Side-chain swaps in an antibody Fv against an HTH hxlR-type protein

The target, an HTH hxlR-type domain-containing protein: MGIKKFLQSYYVETLLFLHRVEKTRHRDIAIRIASRGTLTNVLNSLLQEGLIAREIEVNAKPIRSYYSITDRGRTVAEKLNEIKYIMIEQSSRFQSQEQVGD

The starting antibody Fv: VH: EVQLQESGPSLVKPSQTLSLTCSVTGVSIEYELSNWIRKFPGNKFEYMGYILFDGDASYNPSLKSRISFTRDTSKNQFYLKLNSVTTEDTATYYCAIKRLKIWGAGTTVTVSS VL: DVVMTQSPVSLPVSLGDQASISCRSSQSLLKPYDGDYLHWFLQKPGQSPKLLIYKASNRASGVPDRFSGSGSGTDFTFKISRVEAEDLGVYFCFQSYSSPYTFGGGTKLEIK

The predicted pose of the binder on its target:
């Protein structure tokens, strides 16, 4: 199984996105994740695992839900990035003959 | 090394607009949540709000009608504008990123005629 | 708004003493599975605030182990086991549980 198939997991994609941006609105996650029904399940699972946190801004019009990565979520995201690096590094070695240069 | 530096006027007259710049080096602000905080005389802090990576901002309701945040990722800067200032806006203004772990040095702004 | 109440306002100590600062919030700061969104800062004269403790009990990187935090929900305590001269300044609790985020009124740690 290649790194691309692993990263097509909506759970992994959502967590890594929140690791990169720290906090964002529900709509920004929905734009980047292909299925809105799946997104609700993904967010609820990540919340239950303590990998992300939710904040509701009741003074906004309309009311806004924000999601942020937790310390536990950052730890998991860093390990996922380590796995991604290893998988890309091995692919690059098979294809990297043309990167020796200047 | 990540560094932040606030810049802007040290003296502003009442009813004017206060404009401050936070210049960031050592990290791109592209994906950063960027914060503004101020400290009044008497050691009283107020969290003013933040701006998200996509330009959306959240403001302290006490300032909502007078305050706006913007940013320019090409200059690696983010900005505060505070309209219709009064002497009660006299404070030291700080910018911060990285979940409030990295702060600028602060800039003291006096509102006086 | 979440009101943060610190006590005492001023805390005179001798070097080497233990110091203890209380912070109370007007509502629970506990998020399920992620702990309490209560943090402690120190501001020394002429300096920017420095994060010491995040999420009630976690020391920030580079913070000596003589600093500790405890508590949950609405009642929180910050302690210094042996006060050193470099610890003098004003300590603030801060909540990031709910917007607008709010600070406590500060506790000035000073030599008596």
């Amino acid at each position: 199984m290649g790194i691309k198939k692993f990263l097509q997991s909506y759970y992994v994609e959502t967590l890594l996105f929140l690791h990169r941006v720290e906090k964002t609105r529900h709509r920004d996650i929905a734009i980047r994740i292909a299925s809105r029904g799946t997104l609700t399940n993904v967010l609820n699972s990540l919340l239950q695992e303590g990998l992300i946190a939710r904040e509701i801004e009741v003074n906004a019009k309309p009311i806004r839900s924000y999601y942020s990565i937790t310390d536990r979520g950052r730890t998991v995201a860093e390990k996922l990035n380590e796995i991604k690096y290893i998988m890309i590094e091995q692919s690059s070695r098979f294809q990297s003959q043309e990167q020796v240069g200047d | 090394e990540v560094q932040l530096q606030e810049s802007g006027p040290s003296l502003v007259k009442p009813s004017q607009t206060l404009s401050l710049t936070c210049s960031v080096t050592g990290v791109s602000i592209e994906y950063e949540l960027s914060n503004w905080i101020r400290k009044f005389p008497g050691n009283k802090f107020e969290y003013m709000g933040y701006i998200l990576f996509d330009g959306d901002a959240s403001y302290n309701p006490s300032l909502k009608s007078r305050i706006s945040f913007t940013r320019d990722t090409s200059k690696n800067q983010f900005y505060l504008k505070l309209n219709s200032v009064t002497t009660e806006d006299t404070a030291t203004y700080y910018c911060a990123i990285k979940r409030l772990k990295i702060w600028g040095a602060g800039t003291t702004v006096t509102v006086s005629s | 708004d979440v009101v943060m109440t610190q006590s005492p306002v001023s805390l005179p100590v001798s070097l080497g003493d233990q110091a203890s600062i209380s912070c109370r919030s007007s509502q629970s700061l506990l998020k399920p599975y992620d702990g309490d969104y209560l943090h402690w800062f120190l501001q020394k004269p002429g300096q920017s605030p420095k994060l010491l403790i995040y999420k009630a009990s976690n020391r920030a990187s580079g913070v000596p182990d003589r600093f500790s935090g405890s508590g949950s929900g609405t009642d929180f305590t910050f302690k210094i086991s042996r006060v050193e001269a470099e610890d003098l300044g004003v300590y603030f609790c801060f909540q990031s549980y709910s917007s607008p985020y709010t600070f406590g009124g500060g506790t000035k740690l000073e030599i008596k």

Binder residues are marked HC (heavy chain) or LC (light chain) and numbered sequentially along each chain, not by an antibody scheme. Unmarked residues are the target's. All structures and effects here are a model's predictions, unverified by experiment.

The site is rich in charge. The heavy chain initially covers helix residues Phe17, Arg20 and Val21, the loop bearing Glu22, Lys23 and Arg25, and nearby Asp28 and Arg74. The light chain meets strand residue Glu55 and the surface around Gly50, Thr70 and Asp71. Each mutant is built on and compared with the current lead, at first the starting Fv.

1. What does HC Glu32→Asp + HC Leu33→Tyr + HC Ser58→Tyr + LC Tyr33→His do? The set is predicted to destabilize the complex. In the lead, HC Glu32 lies near the like-charged Glu22, HC Leu33 rests on Lys23, HC Ser58 hydrogen-bonds to Glu57, and LC Tyr33 lies against Gln48 and Gly50. The mutant has no reliable pose. Two new rings could crowd the interface, but no single swap can be blamed, and none is kept.

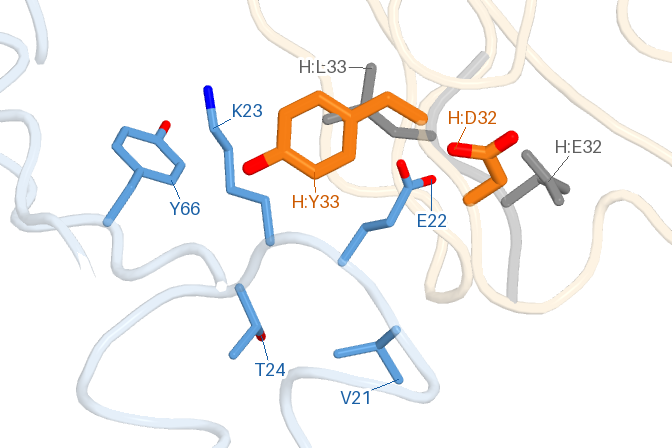
HC Leu33→Tyr and HC Glu32→Asp are overlaid on the earlier pose near Glu22, Lys23 and Tyr66, with old side chains gray, new ones orange and target residues blue. The close-ups each come from a single predicted structure, whose polar contacts are dashed; the discussion ignores those that don't recur across predictions.

2. How does LC Lys55→Glu, in CDR-L2, fare? It is predicted to be helpful and becomes the current lead. The lysine forms a salt bridge with Asp71, whereas the glutamate only grazes that residue. Giving up an attractive charge pair does not explain a gain, though it suggests this bridge is dispensable.

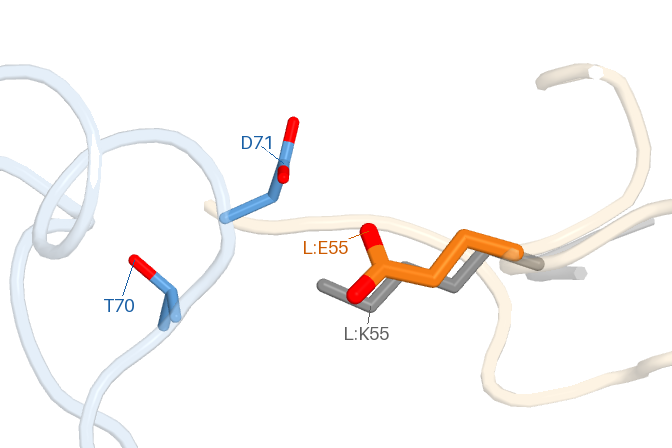
LC Lys55→Glu is shown beside Thr70 and Asp71.

3. What about LC Tyr97→Leu, in CDR-L3? The model predicts strong destabilization, so the tyrosine stays. It makes only glancing contact with the target's Glu55, yet the mutant cannot be placed with confidence. So small a contact hardly accounts for the loss; the ring may instead support the binder's own loops.

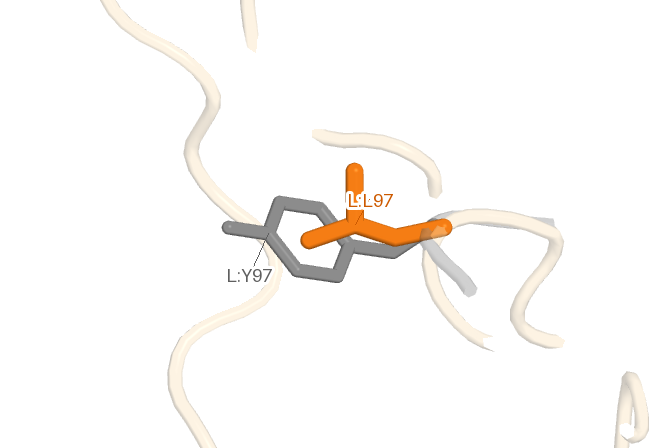
LC Tyr97→Leu is overlaid on the earlier pose, with no target residue near enough to draw.

4. What follows from HC Tyr50→Asp + HC Arg99→Gln + LC Pro100→Lys + LC Tyr101→His? Together they are predicted to be very harmful, and the lead stands. HC Tyr50 presses on Lys23, HC Arg99 lies against Glu22 and Arg74, LC Pro100 brushes Asn59, and LC Tyr101 hydrogen-bonds to Lys23 and Glu55. No dependable pose remains. Losing both tyrosines around Lys23 is a plausible cause, but the swaps cannot be separated.

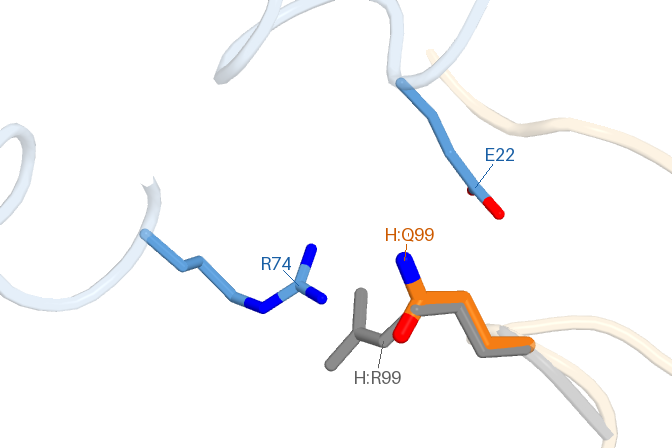
HC Arg99→Gln is overlaid on the earlier pose beside Glu22 and Arg74.

5. How does the complex respond to HC Tyr31→His + LC Tyr101→Trp? It is predicted to be greatly destabilized, and the pair is dropped. HC Tyr31, in CDR-H1, leans on Arg20, while LC Tyr101, in CDR-L3, bonds to Lys23 and Glu55. The mutant's placement is uncertain. Both replacements are aromatic but lack tyrosine's hydroxyl and shape, so a ring alone may not suffice at one or both positions.

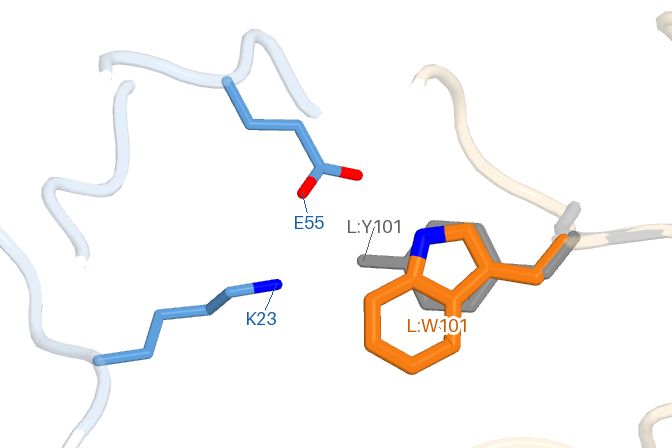
LC Tyr101→Trp is overlaid on the earlier pose beside Lys23 and Glu55.

6. What does HC Leu33→Tyr do alone? It is predicted to be severely harmful, and leucine is retained. This CDR-H1 side chain nestles against Glu22 and Lys23, and with tyrosine the model finds no trustworthy pose. The longer, rigid ring probably fits poorly against that loop, which may also have contributed in mutant 1.

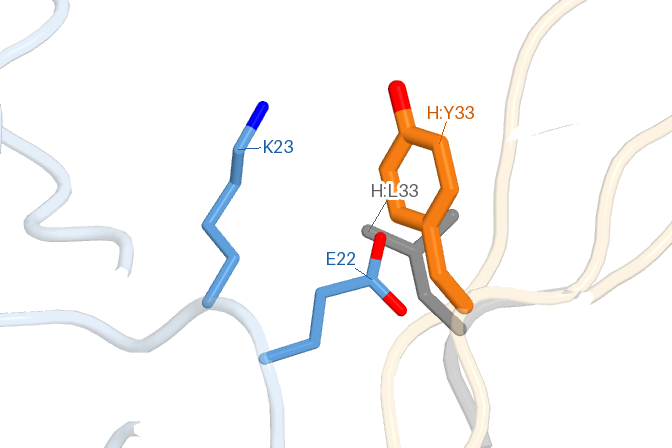
HC Leu33→Tyr is overlaid on the earlier pose beside Glu22 and Lys23.

7. What is the effect of LC Glu55→Lys + LC Ser99→Thr? The pair is predicted to destabilize the complex and is discarded. In the lead, LC Glu55 skims Asp71 and LC Ser99 hydrogen-bonds to the target's Glu55; the mutant's pose is unresolved. Restoring lysine reverses the helpful swap of mutant 2, so the threonine need not be responsible.

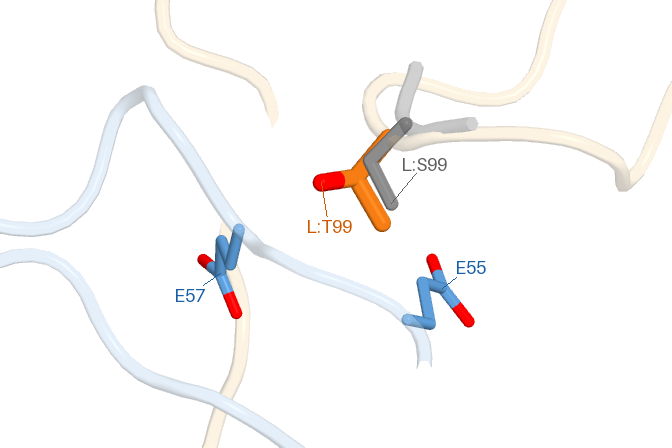
LC Ser99→Thr is shown with the target's Glu55 and Glu57.

8. What happens with HC Arg99→Lys, in CDR-H3? A large destabilization is predicted, so arginine remains. It packs against Glu22 and Arg74, despite sharing the latter's charge. Lysine keeps the charge but yields no convincing pose, suggesting that arginine's reach and flat guanidinium group matter here.

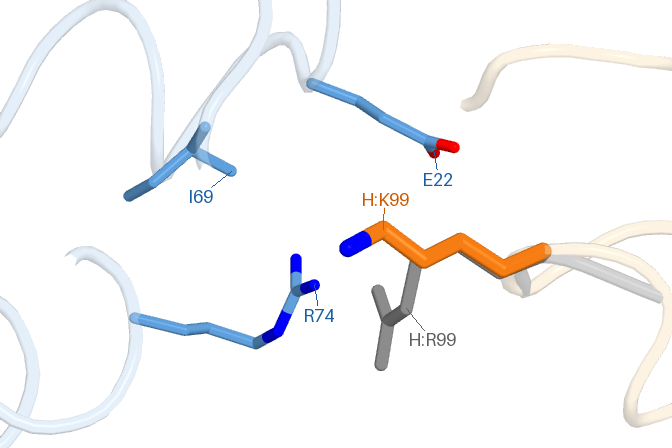
HC Arg99→Lys is overlaid on the earlier pose among Glu22, Ile69 and Arg74.

9. And HC Asp54→Asn, in CDR-H2? This swap is predicted to stabilize the complex and is carried forward. The aspartate sits close to Asp28, acid facing acid. Asparagine is about the same size, but neutral and able to donate a hydrogen bond, which it now makes to Asp28. A likely repulsion thus becomes an attraction.

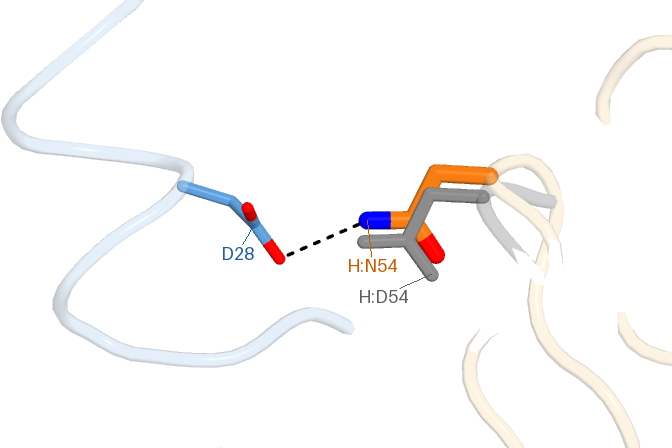
HC Asp54→Asn is shown beside Asp28.

10. Where does LC Tyr33→Phe, in CDR-L1, take the design? The swap is predicted to be highly harmful and is rejected. Tyrosine lies on Gln48, whereas the mutant binds in a different pose, with phenylalanine against Asn81, Glu82 and Tyr85. Only a hydroxyl is removed, and the lead's contacts do not reveal why it matters.

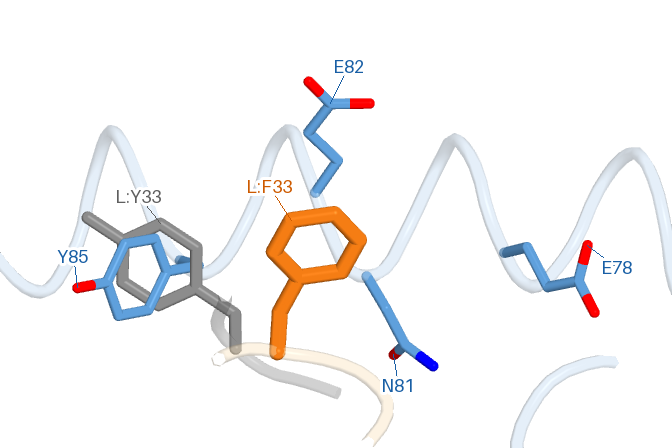
LC Tyr33→Phe is shown near Asn81, Glu82 and Tyr85, with the earlier binder superimposed on the mutant's pose.

11. What comes of HC Leu100→Gly + LC Asp34→Asn? The pair is predicted to be helpful, giving a new lead. Neither residue at HC 100 steadily contacts the target. LC Asp34 rests on Thr70, while its replacement packs against Ala53 and hydrogen-bonds to the Ile52 backbone, as an amide donor can. Elsewhere, HC Tyr50 gains a hydrogen bond to Lys23, HC Arg99 a salt bridge with Glu22, and LC Tyr33 contact with Leu47. Glycine might contribute by letting CDR-H3 relax, so the credit stays with the pair.

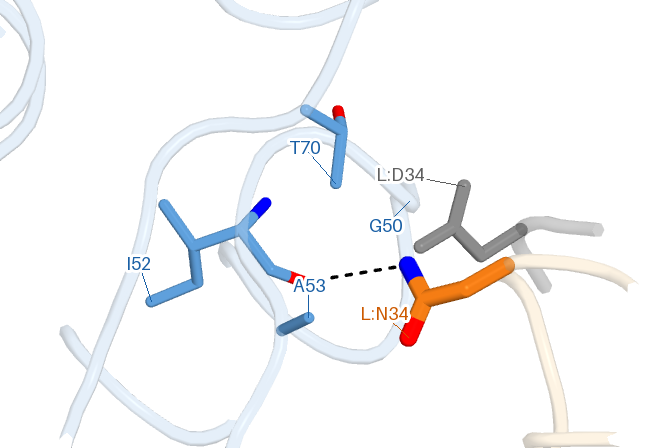
LC Asp34→Asn is shown with Ile52, Ala53 and Thr70.

12. How about HC Leu52→Ser + HC Ser58→Tyr + LC Asn34→Ser + LC Tyr97→Phe? These are predicted to destabilize the complex sharply, and none is adopted. The pose changes: HC 52 loses its packing on Lys23 and Tyr66, HC 58 its hydrogen bond to Glu57, and LC 97 its faint contact with Glu55. LC Ser34 bonds to Glu82 instead of the Ile52 backbone. Losing several anchors at once probably lets the binder slip.

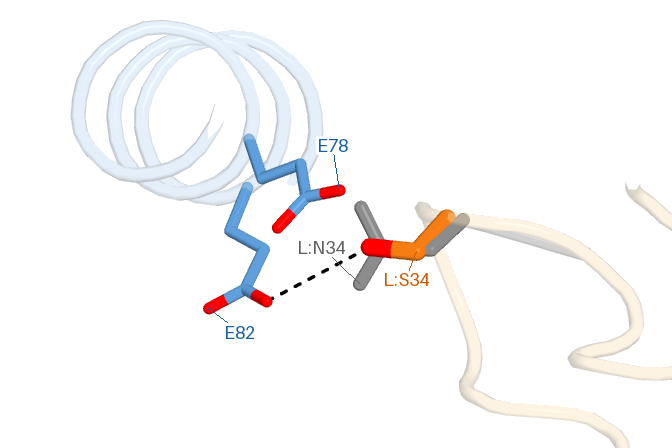
LC Asn34→Ser is shown near Glu78 and Glu82, with the earlier binder superimposed on the mutant's pose.

13. What does HC Ser34→Val + LC Tyr37→Leu + LC Glu55→Thr + LC Ser99→Thr bring? Stabilization is predicted, and all four enter the current lead. The pose shifts. LC Ser99 had a backbone hydrogen bond to Glu55; LC Thr99 instead hydrogen-bonds to Glu57 and Asn59 and packs on Glu57, a role suited to its hydroxyl and methyl. HC 34 still has no steady contact, LC 37 gives up light contact with Ala53 and Thr70, and LC Thr55 just reaches Asp71. HC Tyr31 gains Phe17, HC Tyr50 bonds to Glu57, and HC Phe53 gains Thr24. HC Glu32 escapes Glu22, although HC Leu33 leaves Lys23 and HC Asp56 loses its bridge to Arg27. No swap's share is isolated.

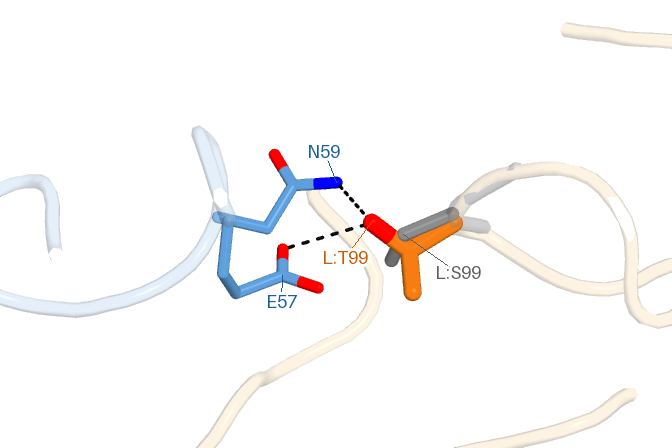
LC Ser99→Thr is shown with Glu57 and Asn59, with the earlier binder superimposed on the mutant's pose.

14. What is the result of HC Tyr31→Asp + LC Asn34→Arg? The prediction is that they are very harmful, leaving the lead unchanged. HC Tyr31 now covers Phe17, Arg20 and Val21, and LC Asn34 rests on Thr70 while bonding to the Asp71 backbone. The mutant has no credible pose. Aspartate would put charge on a largely nonpolar patch, and arginine may be too long for its spot; either could be responsible.

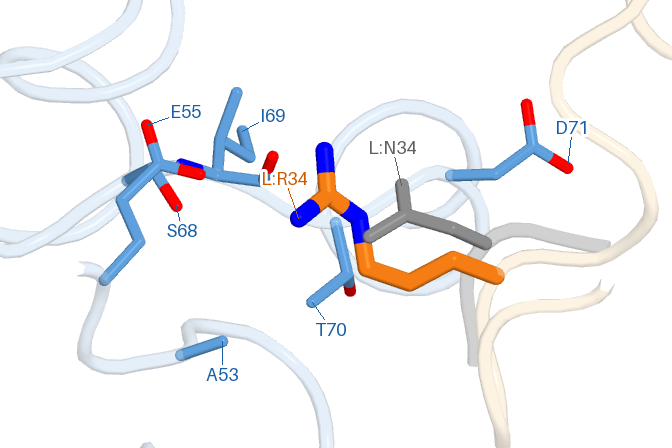
LC Asn34→Arg is overlaid on the earlier pose near Ala53, Thr70 and Asp71.

15. How does HC Leu52→Val + HC Arg99→Thr + LC Tyr33→Phe + LC Pro100→Arg perform? It is predicted to destabilize the complex substantially and is set aside. The shorter HC Val52 keeps Lys23 but loses Tyr66. HC Thr99 trades packing on Glu22 and Arg74 for a backbone hydrogen bond to Glu22. LC Phe33 preserves the contacts with Gly50 and Thr70 to Arg72. LC Arg100, like the proline, scarcely meets Asn59, but neighboring LC Thr99 loses its bonds to that residue. These losses plausibly add up.

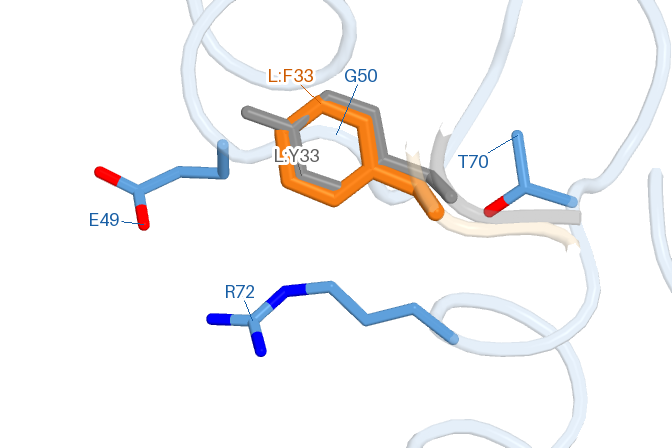
LC Tyr33→Phe is shown with Glu49, Gly50, Thr70 and Arg72.

The best design is mutant 13, predicted to form a far more stable complex than the start, with a confidently modelled interface. It carries HC Ser34→Val + HC Asp54→Asn + HC Leu100→Gly + LC Asp34→Asn + LC Tyr37→Leu + LC Lys55→Thr + LC Ser99→Thr.

Its sequence: VH: EVQLQESGPSLVKPSQTLSLTCSVTGVSIEYELVNWIRKFPGNKFEYMGYILFNGDASYNPSLKSRISFTRDTSKNQFYLKLNSVTTEDTATYYCAIKRGKIWGAGTTVTVSS VL: DVVMTQSPVSLPVSLGDQASISCRSSQSLLKPYNGDLLHWFLQKPGQSPKLLIYTASNRASGVPDRFSGSGSGTDFTFKISRVEAEDLGVYFCFQSYSTPYTFGGGTKLEIK

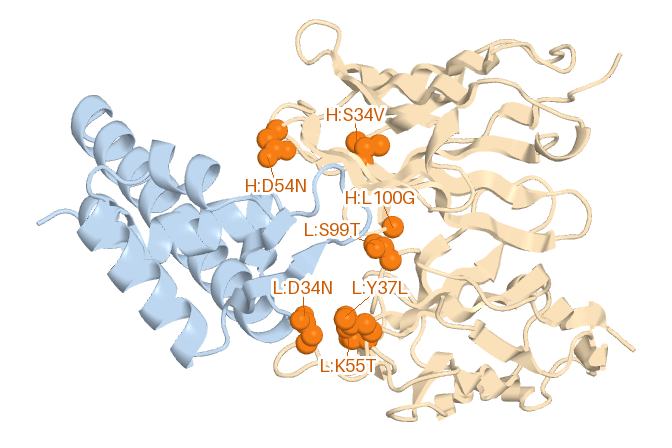
The whole final complex is shown with the target pale blue, the binder pale orange and side chains that differ from the start as orange spheres.

For this target, the predictions favor aromatic cover over Phe17 and Val21 from HC Tyr31 and HC Phe53, with HC Tyr50 and HC Leu52 against Lys23, the leucine also reaching Tyr66. Glu22 suits leucine at HC 33 and arginine at HC 99, while LC Tyr33 covers Gly50, Thr70 and Arg72. Among polar contacts, they favor a neutral amide at HC 54 facing Asp28, an acid at HC 56 facing Arg25 and Arg64, and small hydroxyl side chains at HC 58 and LC 99 along Glu57. Asparagine at LC 34 supplies a bond to the target's backbone. Support for HC 54 comes from a single swap; that for LC 34 and LC 99 comes only from combinations.

The predictions disfavor an acid facing Asp28, tyrosine at HC 33, and lysine at LC 55 despite its salt bridge. They also argue against replacing HC Arg99, LC Tyr33 or LC Tyr97, and less directly LC Tyr101, even when the swap looks conservative.